# Nanobody substitutions at the interface with phosphinothricin acetyltransferase

The target was bacterial phosphinothricin acetyltransferase, an enzyme that inactivates the herbicide phosphinothricin. The site centred on a helix near its C-terminus, where small nonpolar side chains lay among charged ones, and extended onto neighbouring loops and strands.

Target sequence: MPPANFTIRPATPADVPAVLPMVAAICAHHEALDPERFAMLPDVVQRYERWLPQRAADPRSIFLVADSTGHSTPPAIVGFIVGSMERNIPIYRLDEFAYLHDLWVQPDFRRQGVATALLNEAIARFRAIGAKQIRLETALANEHARRVCETCGFRAATIDLIREI

Starting nanobody sequence: QVQLQESGGGLVQAGGSLRLSCAAAGRTSGILAMGWFRQAPGKEREFVGTMFWDRDSPYYADSVKGRFIISRDNAKNTVYLQMNSLKPEDTAVYYCAAIRYDPDTGDLEDYWGQGTQVTVSS

A model of the two together, with the target as the first chain:
């Protein structure tokens, strides 16, 4: 294996300022994919600024960064993943599942295995805390994201249907 | 391969304490976390708690938080479960588990011990 240009590690609150521009990028990306479905509140980044430090401290959450320190000039946070254990409604035998909320890799670091490394380590860490199933949602138009997830062992399970009324 | 050996199970009265240990041997480099699961008769296996090797604080299931304490001895590749204030509901077979993960290849492997019985009498 060629040496990686990054390492995956748990995020700390000190990483949050570097992650917030990526949150803005995710939000803009989703709005472009489906404006009716993904219209964002004007203060979405400020909401993440409060939420992400809580995820870093929450034992039910996995918040990881891809860190290029020691591998690039200038050193940077080049991607992140955040997810949490969620409870099912109490009619299913599976009472909890891991849910992946966000995944982003900076454009200059794409196609170098960063997304796969973030996903695989998040999966490993959720498995270590007892998760039996991991779920995520991706926009129907985002075929590239779906293929990356399938490479990491995800399968399609449900489809959301929308009707404006 | 990783081999896990549990010890310390047994019979104890409600309100009592037991300490379980689990030693890892073999290819122990790359262990991401070691922890404990339990299975009561007629129930599915449930998570008890986990210690990540790159973090100092353990993570616990709600049902045991405040009563059970996980600790580790890195020199011995051993994780411990101190079980305090035991209740009859804690009766189960307790399994040690290890997750081995290679970030270079993406290989993820689970290892399980044989289990040790803990019985809490009223």
């Amino acid at each position: 294996m060629p040496p990686a240009n990054f390492t995956i590690r748990p995020a700390t609150p000190a990483d949050v300022p570097a992650v917030l521009p990526m949150v803005a990028a995710i939000c803009a990306h989703h709005e472009a994919l489906d404006p009716e479905r993904f219209a964002m509140l004007p203060d979405v980044v400020q909401r993440y600024e409060r939420w992400l430090p809580q995820r870093a401290a929450d034992p039910r959450s996995i918040f990881l960064v891809a860190d290029s320190t020691g591998h690039s000039t200038p050193p940077a946070i080049v991607g992140f993943i955040v997810g949490s254990m969620e409870r099912n409604i109490p009619i299913y035998r599976l009472d909890e599942f891991a849910y992946l909320h966000d995944l982003w890799v900076q454009p200059d670091f794409r196609r170098q295995g960063v997304a796969t490394a973030l996903l695989n380590e998040a999966i490993a860490r959720f498995r270590a805390i007892g998760a039996k199933q991991i779920r995520l949602e991706t926009a129907l138009a985002n075929e590239h994201a779906r293929r990356v997830c399938e490479t990491c062992g995800f399968r399609a399970a449900t489809i959301d249907l929308i009707r404006e009324i | 391969q990783v081999q896990l050996q549990e010890s310390g199970g047994g019979l104890v009265q409600a309100g009592g304490s037991l300490r379980l240990s689990c030693a890892a041997a073999g290819r122990t480099s790359g262990i991401l976390a070691m922890g404990w699961f339990r299975q009561a008769p007629g129930k599915e296996r449930e998570f008890v708690g986990t210690m990540f090797w790159d973090r100092d604080s353990p993570y616990y299931a709600d049902s045991v938080k405040g009563r059970f304490i996980i600790s580790r001895d890195n020199a011995k590749n051993t994780v411990y479960l101190q079980m305090n204030s035991l209740k009859p509901e804690d009766t189960a077979v307790y399994y040690c588990a290890a997750i081995r993960y290679d970030p270079d290849t993406g290989d993820l492997e689970d290892y399980w011990g044989q289990g040790t019985q803990v019985t809490v009498s009223s």

All structures and outcomes here were computed predictions, and none was measured in a laboratory. Residues are numbered sequentially along each chain, not by an antibody scheme.

In the starting model, the binder's CDR2 loop covered target Arg125, Ala128 and Ile129, while CDR3 lay along the helix from target Asn120 to Ala128. Binder Glu44, Asp54, Asp62 and Asp110 formed salt bridges with target Lys132, Arg125, Arg87 and Arg127, respectively. Each variant was made from the best design so far, called the baseline, and compared with it.

## Asp110 to Ser

Binder Asp110, the CDR3 residue paired with target Arg127, was changed to serine. The substitution was predicted to destabilize the complex greatly and was dropped.

No reliable binding pose emerged. Serine can form hydrogen bonds but has no charge, which suggested that the attraction to the arginine helped anchor CDR3.

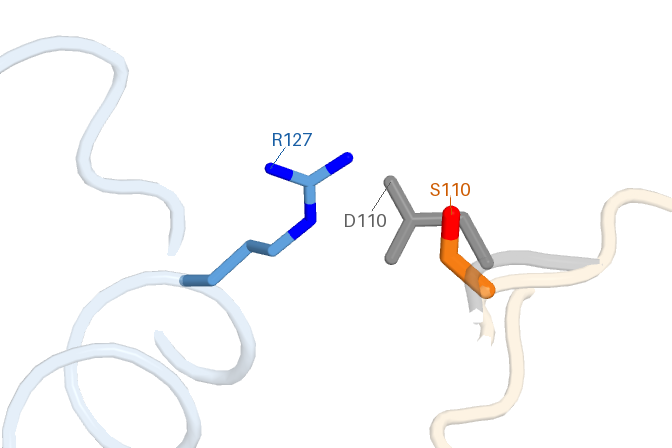
Binder Asp110 to Ser, overlaid on the baseline pose, with the old side chain in gray, the new one in orange and target Arg127 in blue. In every panel, a dashed line is a polar contact in that particular model; the discussion ignores those that don't recur across predictions.

## Ile99 to Val and Pro103 to Ala

In CDR3, binder Ile99 became valine and Pro103 became alanine. The isoleucine had rested against target Arg127 and Ala128, while the proline had no consistent contact. Predicted binding was essentially unchanged, and the baseline stayed.

Val99 still touched target Ala128 but no longer reached Arg127. That bit of packing apparently contributed little, unless the proline substitution offset its loss.

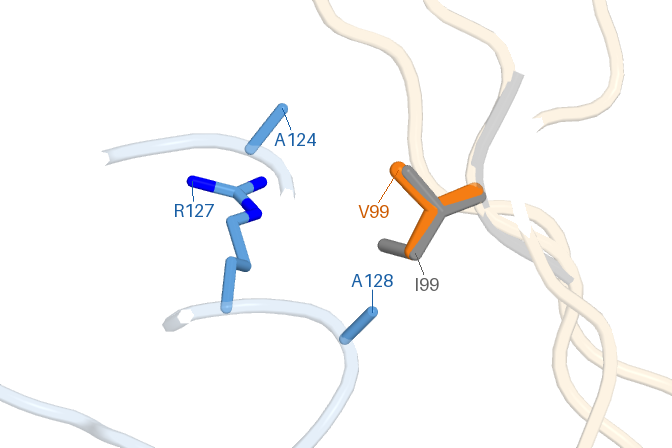
Binder Ile99 to Val beside target Ala124, Arg127 and Ala128.

## Tyr59 to Phe and Asp110 to Gly

Binder Tyr59 in CDR2, which lay against target Pro59, Arg60 and Ile129, became phenylalanine, and Asp110, the partner of target Arg127, became glycine. This variant scored far below the baseline and was set aside.

It could not be placed on the target with confidence. Losing the salt bridge was a likely cause, since replacing Asp110 alone had been similarly damaging. The effect of removing the tyrosine hydroxyl could not be separated from it.

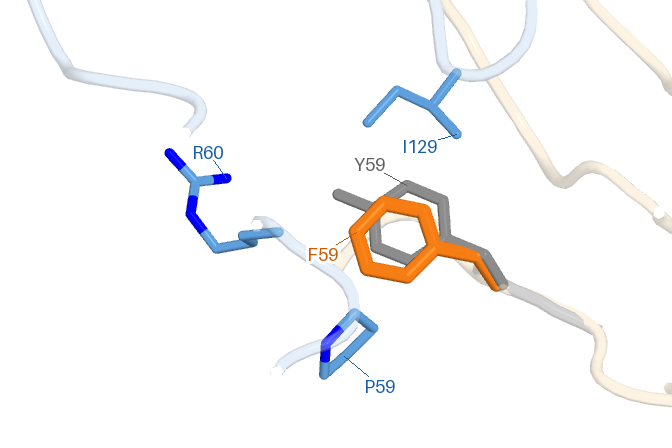
Binder Tyr59 to Phe, overlaid on the baseline pose, with target Pro59, Arg60 and Ile129.

## Ile99 to Tyr

Binder Ile99, in contact with target Arg127 and Ala128, was replaced by the larger, aromatic tyrosine. Predicted binding was improved, and this variant became the baseline.

Tyr99 itself packed only against target Ala128. Elsewhere, binder Arg55 in CDR2 gained hydrogen bonds to the backbone of target Asp58 and Ser61, while binder Glu44 lost its salt bridge to target Lys132. The benefit may therefore have come from a shift in how the whole nanobody sat, more than from the ring's own contact.

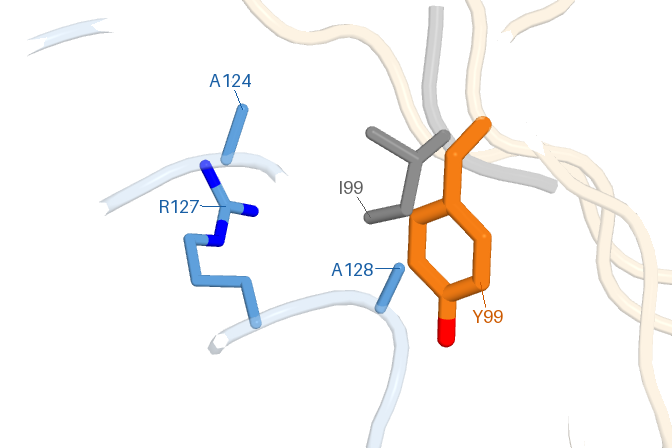
Binder Ile99 to Tyr beside target Ala124, Arg127 and Ala128.

## Phe52 to Trp and Asp54 to Ile

In CDR2, binder Phe52 became tryptophan and Asp54 became isoleucine. Phe52 had covered target Arg125, Ala128 and Ile129. Asp54 had paired with target Arg125 and touched Pro10, though it also lay near the like charge of target Glu121. The calculation strongly disfavored the pair, and neither substitution was kept.

There was no dependable pose to inspect. Isoleucine would have relieved any repulsion from the glutamate, but only by giving up the salt bridge, and tryptophan may have been too bulky against the helix.

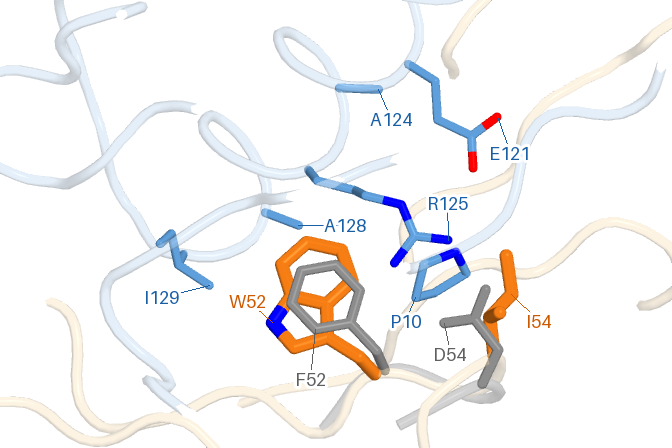
Binder Phe52 to Trp and Asp54 to Ile, overlaid on the baseline pose, with target Pro10, Glu121, Arg125, Ala128 and Ile129.

## Ala33 to Val and Tyr59 to Trp

Binder Ala33 in CDR1, which only grazed target Ala128, became valine, and Tyr59 became tryptophan. In this baseline the tyrosine hydrogen-bonded to target Arg60 as well as packing against it, Pro59 and Ile129. The variant was far inferior by the score and was discarded.

Its placement was uncertain. Both substitutions added bulk at the interface, so crowding at either position was a plausible explanation.

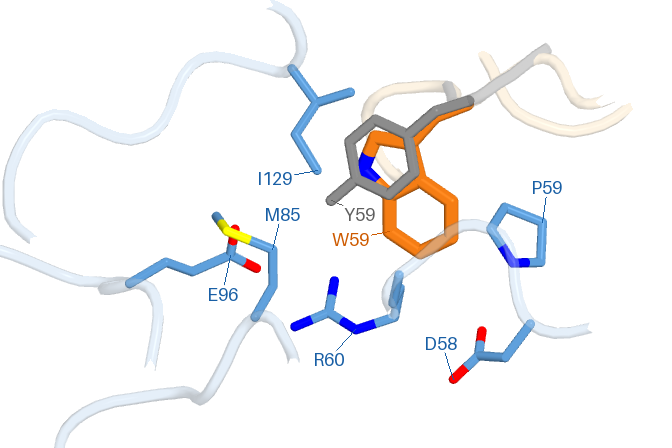
Binder Tyr59 to Trp, overlaid on the baseline pose, with target Pro59, Arg60, Met85, Glu96 and Ile129.

## Phe52 to Leu and Arg55 to Val

Leucine replaced binder Phe52, the ring over target Arg125, Ala128 and Ile129, and valine replaced binder Arg55, which bonded to the backbone of target Asp58 and Ser61. Predicted binding was sharply reduced, so the baseline stood.

The prediction gave no trustworthy arrangement of the two proteins. A valine side chain cannot make arginine's hydrogen bonds, and leucine offers less flat surface than phenylalanine. Either loss could have been responsible.

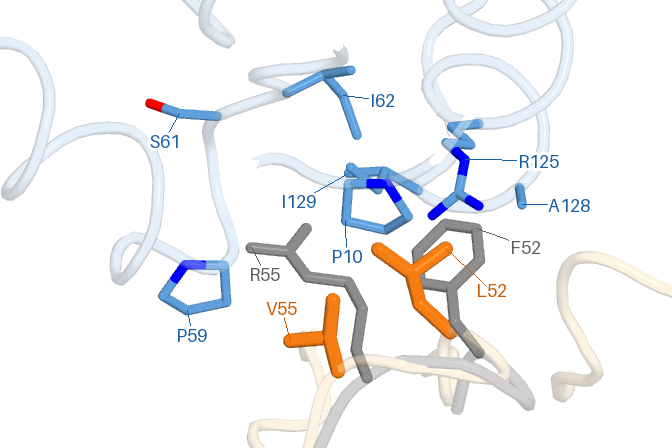
Binder Phe52 to Leu and Arg55 to Val, with target Pro59, Ser61, Arg125, Ala128 and Ile129.

## Tyr59 to Asp and Asp104 to Val

Binder Tyr59, against target Pro59, Arg60 and Ile129, became aspartate, while Asp104, a CDR3 residue without a lasting target contact, became valine. The combination scored far below the baseline and was not carried forward.

No pose was reliable enough to show new contacts. Although an aspartate might have paired with target Arg60, it would also have put a charge against nonpolar proline and isoleucine, probably at the cost of shedding water. An effect of Val104 on the shape of CDR3 could not be excluded.

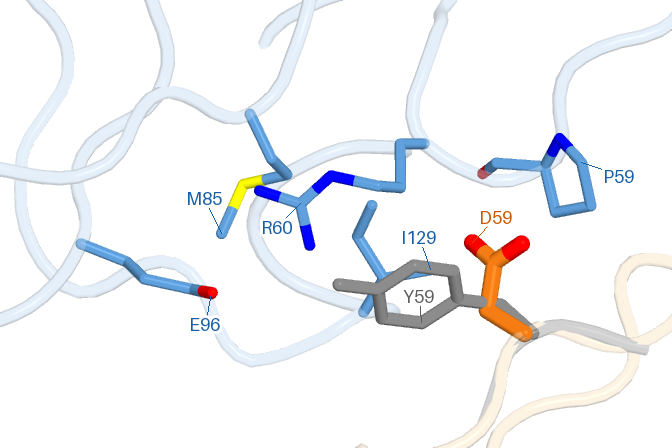
Binder Tyr59 to Asp, overlaid on the baseline pose, with target Pro59, Arg60, Met85, Glu96 and Ile129.

## Asp54 to Arg and Leu108 to Met

Binder Asp54, paired with target Arg125, became arginine, and Leu108 in CDR3, which touched target Ala124 and Arg127, became methionine. Together they were predicted to destabilize the complex severely, and both were dropped.

The binding orientation was left unresolved. Reversing the charge could have suited nearby target Glu121, but it would also have set one arginine against another. That seemed the likelier problem, although methionine was not tested alone.

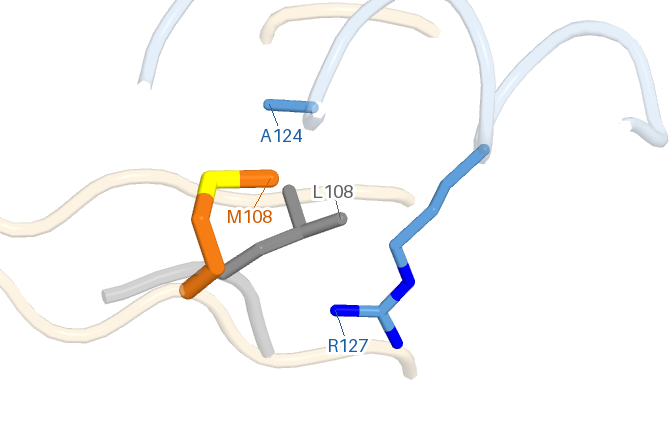
Binder Leu108 to Met, overlaid on the baseline pose, with target Ala124 and Arg127.

## Asp54 to Thr and Arg55 to Tyr

Binder Asp54 became threonine and its neighbour Arg55 became tyrosine. Between them, the old residues had supplied the salt bridge to target Arg125 and the hydrogen bonds to the backbone of target Asp58 and Ser61. The calculation heavily disfavored this variant, leaving the baseline in place.

It had no well-defined pose. Removing both charges probably stripped CDR2 of adjacent polar anchors, though their separate shares were unknown.

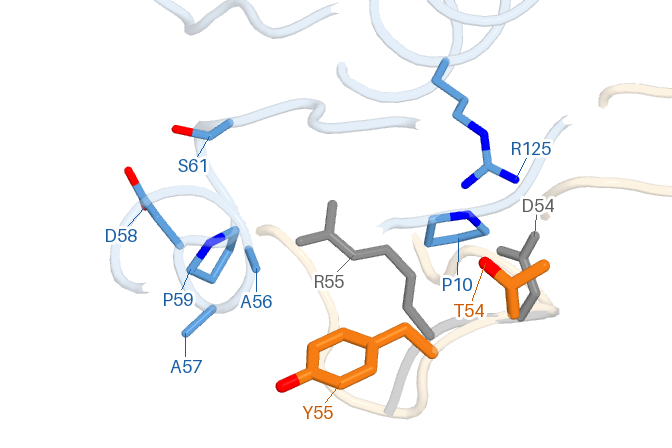
Binder Asp54 to Thr and Arg55 to Tyr, overlaid on the baseline pose, with target Pro10, Asp58, Ser61 and Arg125.

## Tyr101 to His and Leu108 to Ile

In CDR3, binder Tyr101 became histidine and Leu108 became isoleucine. The tyrosine had lain across target Asn120, Glu121 and Ala124 and hydrogen-bonded to the Glu121 backbone, while the leucine had touched target Ala124 and Arg127. The variant was superior by the score, and both substitutions entered the baseline.

His101 hydrogen-bonded to target Glu121, and Ile108 packed against target Glu121 and Ala124. Binder Phe37 gained contact with target Gly130, and binder Asp54 no longer lay close to target Glu121. Contacts were lost between binder Leu32 and target Ala124, and between binder Thr50 and target Ile129. Better accommodation of the glutamate may have explained the gain, but neither substitution could be credited alone.

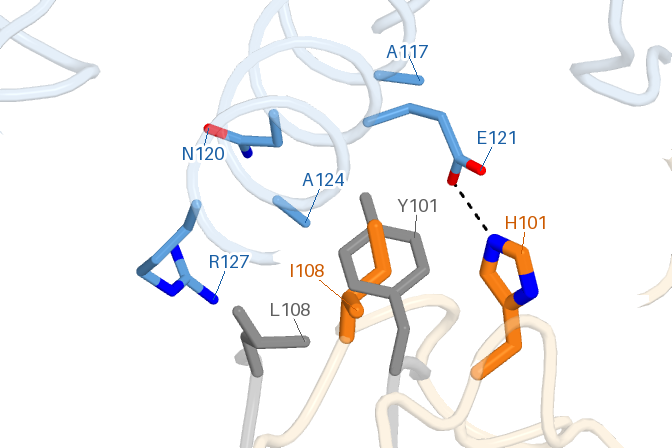
Binder Tyr101 to His and Leu108 to Ile, with target Asn120, Glu121, Ala124 and Arg127.

## Tyr99 to Leu and Asp107 to Ala

Binder Tyr99, resting on target Ala128, became leucine, and Asp107, which had no regular contact with the target, became alanine. This CDR3 pair was predicted to stabilize the complex and was carried forward.

Leu99 packed against target Ala124 and Arg125, while binder Leu32 lost its contact with that arginine. Leucine may have fitted well over the small alanine and the nonpolar stem of the arginine. Ala107 also stayed clear of the target, but an indirect benefit to the loop remained possible.

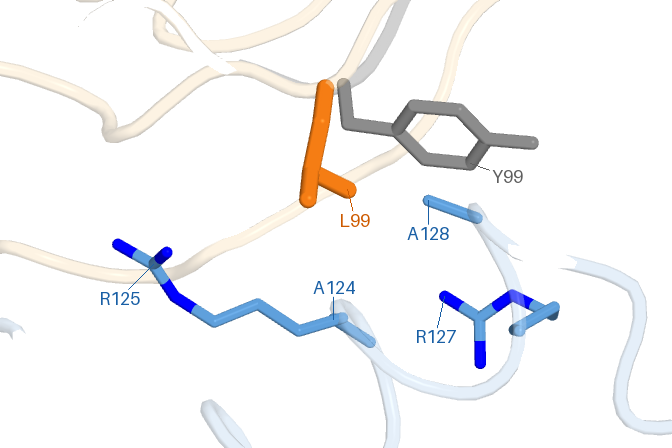
Binder Tyr99 to Leu beside target Ala124, Arg125, Arg127 and Ala128.

## Phe52 to Leu and Asp54 to Asn

Binder Phe52, still covering target Arg125, Ala128 and Ile129, became leucine. Asp54, which touched target Pro10 and paired with Arg125, became asparagine. Predicted binding was greatly reduced, and the variant was rejected.

No convincing pose was found. Asparagine kept the size of aspartate but not its charge, so a lost salt bridge was one likely cause. Leu52 had also appeared in an earlier strongly disfavored pair, making the missing ring another.

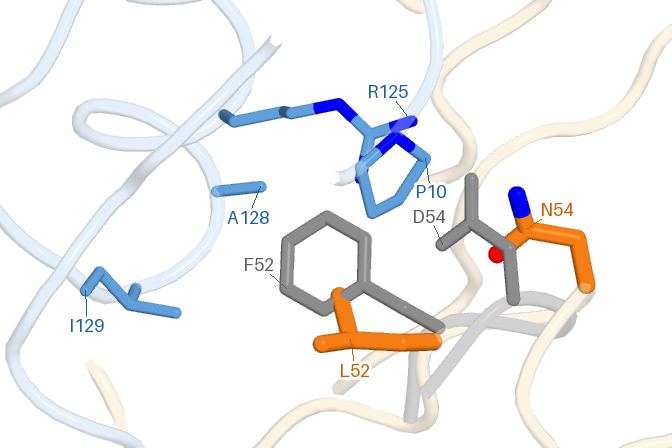
Binder Phe52 to Leu and Asp54 to Asn, overlaid on the baseline pose, with target Pro10, Arg125, Ala128 and Ile129.

## Tyr59 to Val

Valine replaced binder Tyr59, which had packed against target Pro59, Arg60 and Ile129 and hydrogen-bonded to the arginine. The variant scored about level with the baseline, and tyrosine was retained.

Val59 kept the contacts with target Pro59 and Ile129 but lost those with Arg60. Nonpolar packing thus appeared to be the main job of this position, with the ring and hydroxyl dispensable in this background.

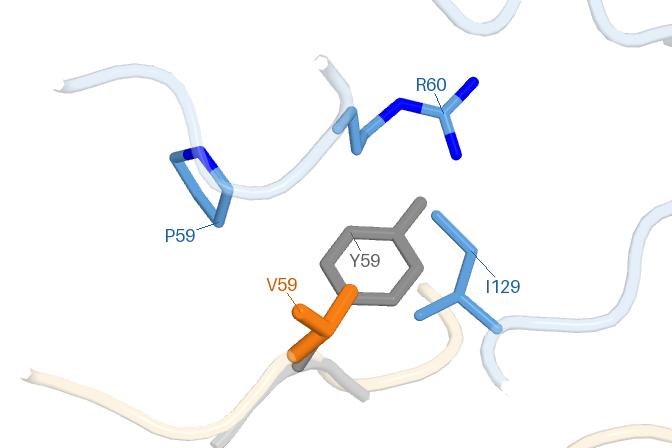
Binder Tyr59 to Val beside target Pro59, Arg60 and Ile129.

## Asp54 to Glu

Binder Asp54, against target Pro10 and paired with Arg125, became glutamate, which has the same charge and an extra methylene group. The variant was far inferior by the score and was not adopted.

Glu54 preserved both contacts, including the salt bridge. However, binder Phe52 lost its packing against target Ala128, and binder Arg55 lost its hydrogen bond to the backbone of target Ser61. Fitting in the longer side chain probably displaced its CDR2 neighbours, suggesting that length mattered here as well as charge.

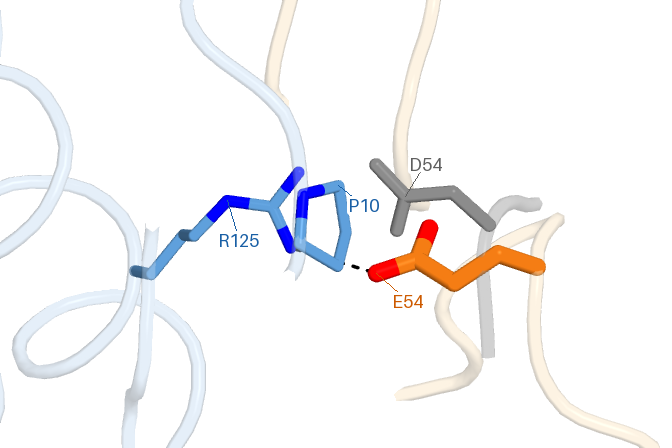
Binder Asp54 to Glu beside target Pro10 and Arg125.

## The resulting design and the target's preferences

The best design came from the variant that introduced Leu99 and Ala107. It scored far above the start and had a confidently predicted interface, in which binder Glu44 again paired with target Lys132. Its net substitutions all lay in CDR3: Ile99 to Leu, Tyr101 to His, Asp107 to Ala and Leu108 to Ile.

Final nanobody sequence: QVQLQESGGGLVQAGGSLRLSCAAAGRTSGILAMGWFRQAPGKEREFVGTMFWDRDSPYYADSVKGRFIISRDNAKNTVYLQMNSLKPEDTAVYYCAALRHDPDTGAIEDYWGQGTQVTVSS

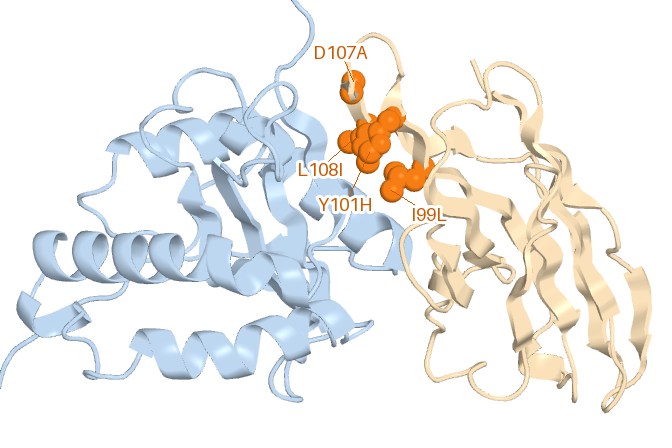
The whole final complex, with the target in pale blue, the binder in pale orange and the side chains that differ from the start as orange spheres.

The predictions favored a binder that covered target Ala124, Ala128 and Ile129 with nonpolar side chains and met the flanking arginines with acids. Single substitutions gave the clearest support to binder Asp110, opposite target Arg127, and to the short side chain of Asp54, opposite target Arg125. Binder Phe52 on the helix and Arg55 on the target's loop backbone also appeared worth keeping, although they were only changed alongside other residues. Binder Glu44, Phe47, Thr50 and Asp62 completed the interface but were never varied.

Along the helix, the favored CDR3 combined leucine at 99 against target Ala124 and Arg125, histidine at 101 bonded to target Glu121, and isoleucine at 108, which ended up against target Asn120 and Ala124. Binder position 59 accepted tyrosine or valine over target Pro59 and Ile129. The predictions argued against removing the charge at binder 110 or lengthening the acid at 54. With less certainty, since these changes came in pairs, they also disfavored neutralizing or reversing the charge at 54, replacing Phe52 or Arg55, and placing tryptophan or aspartate at 59.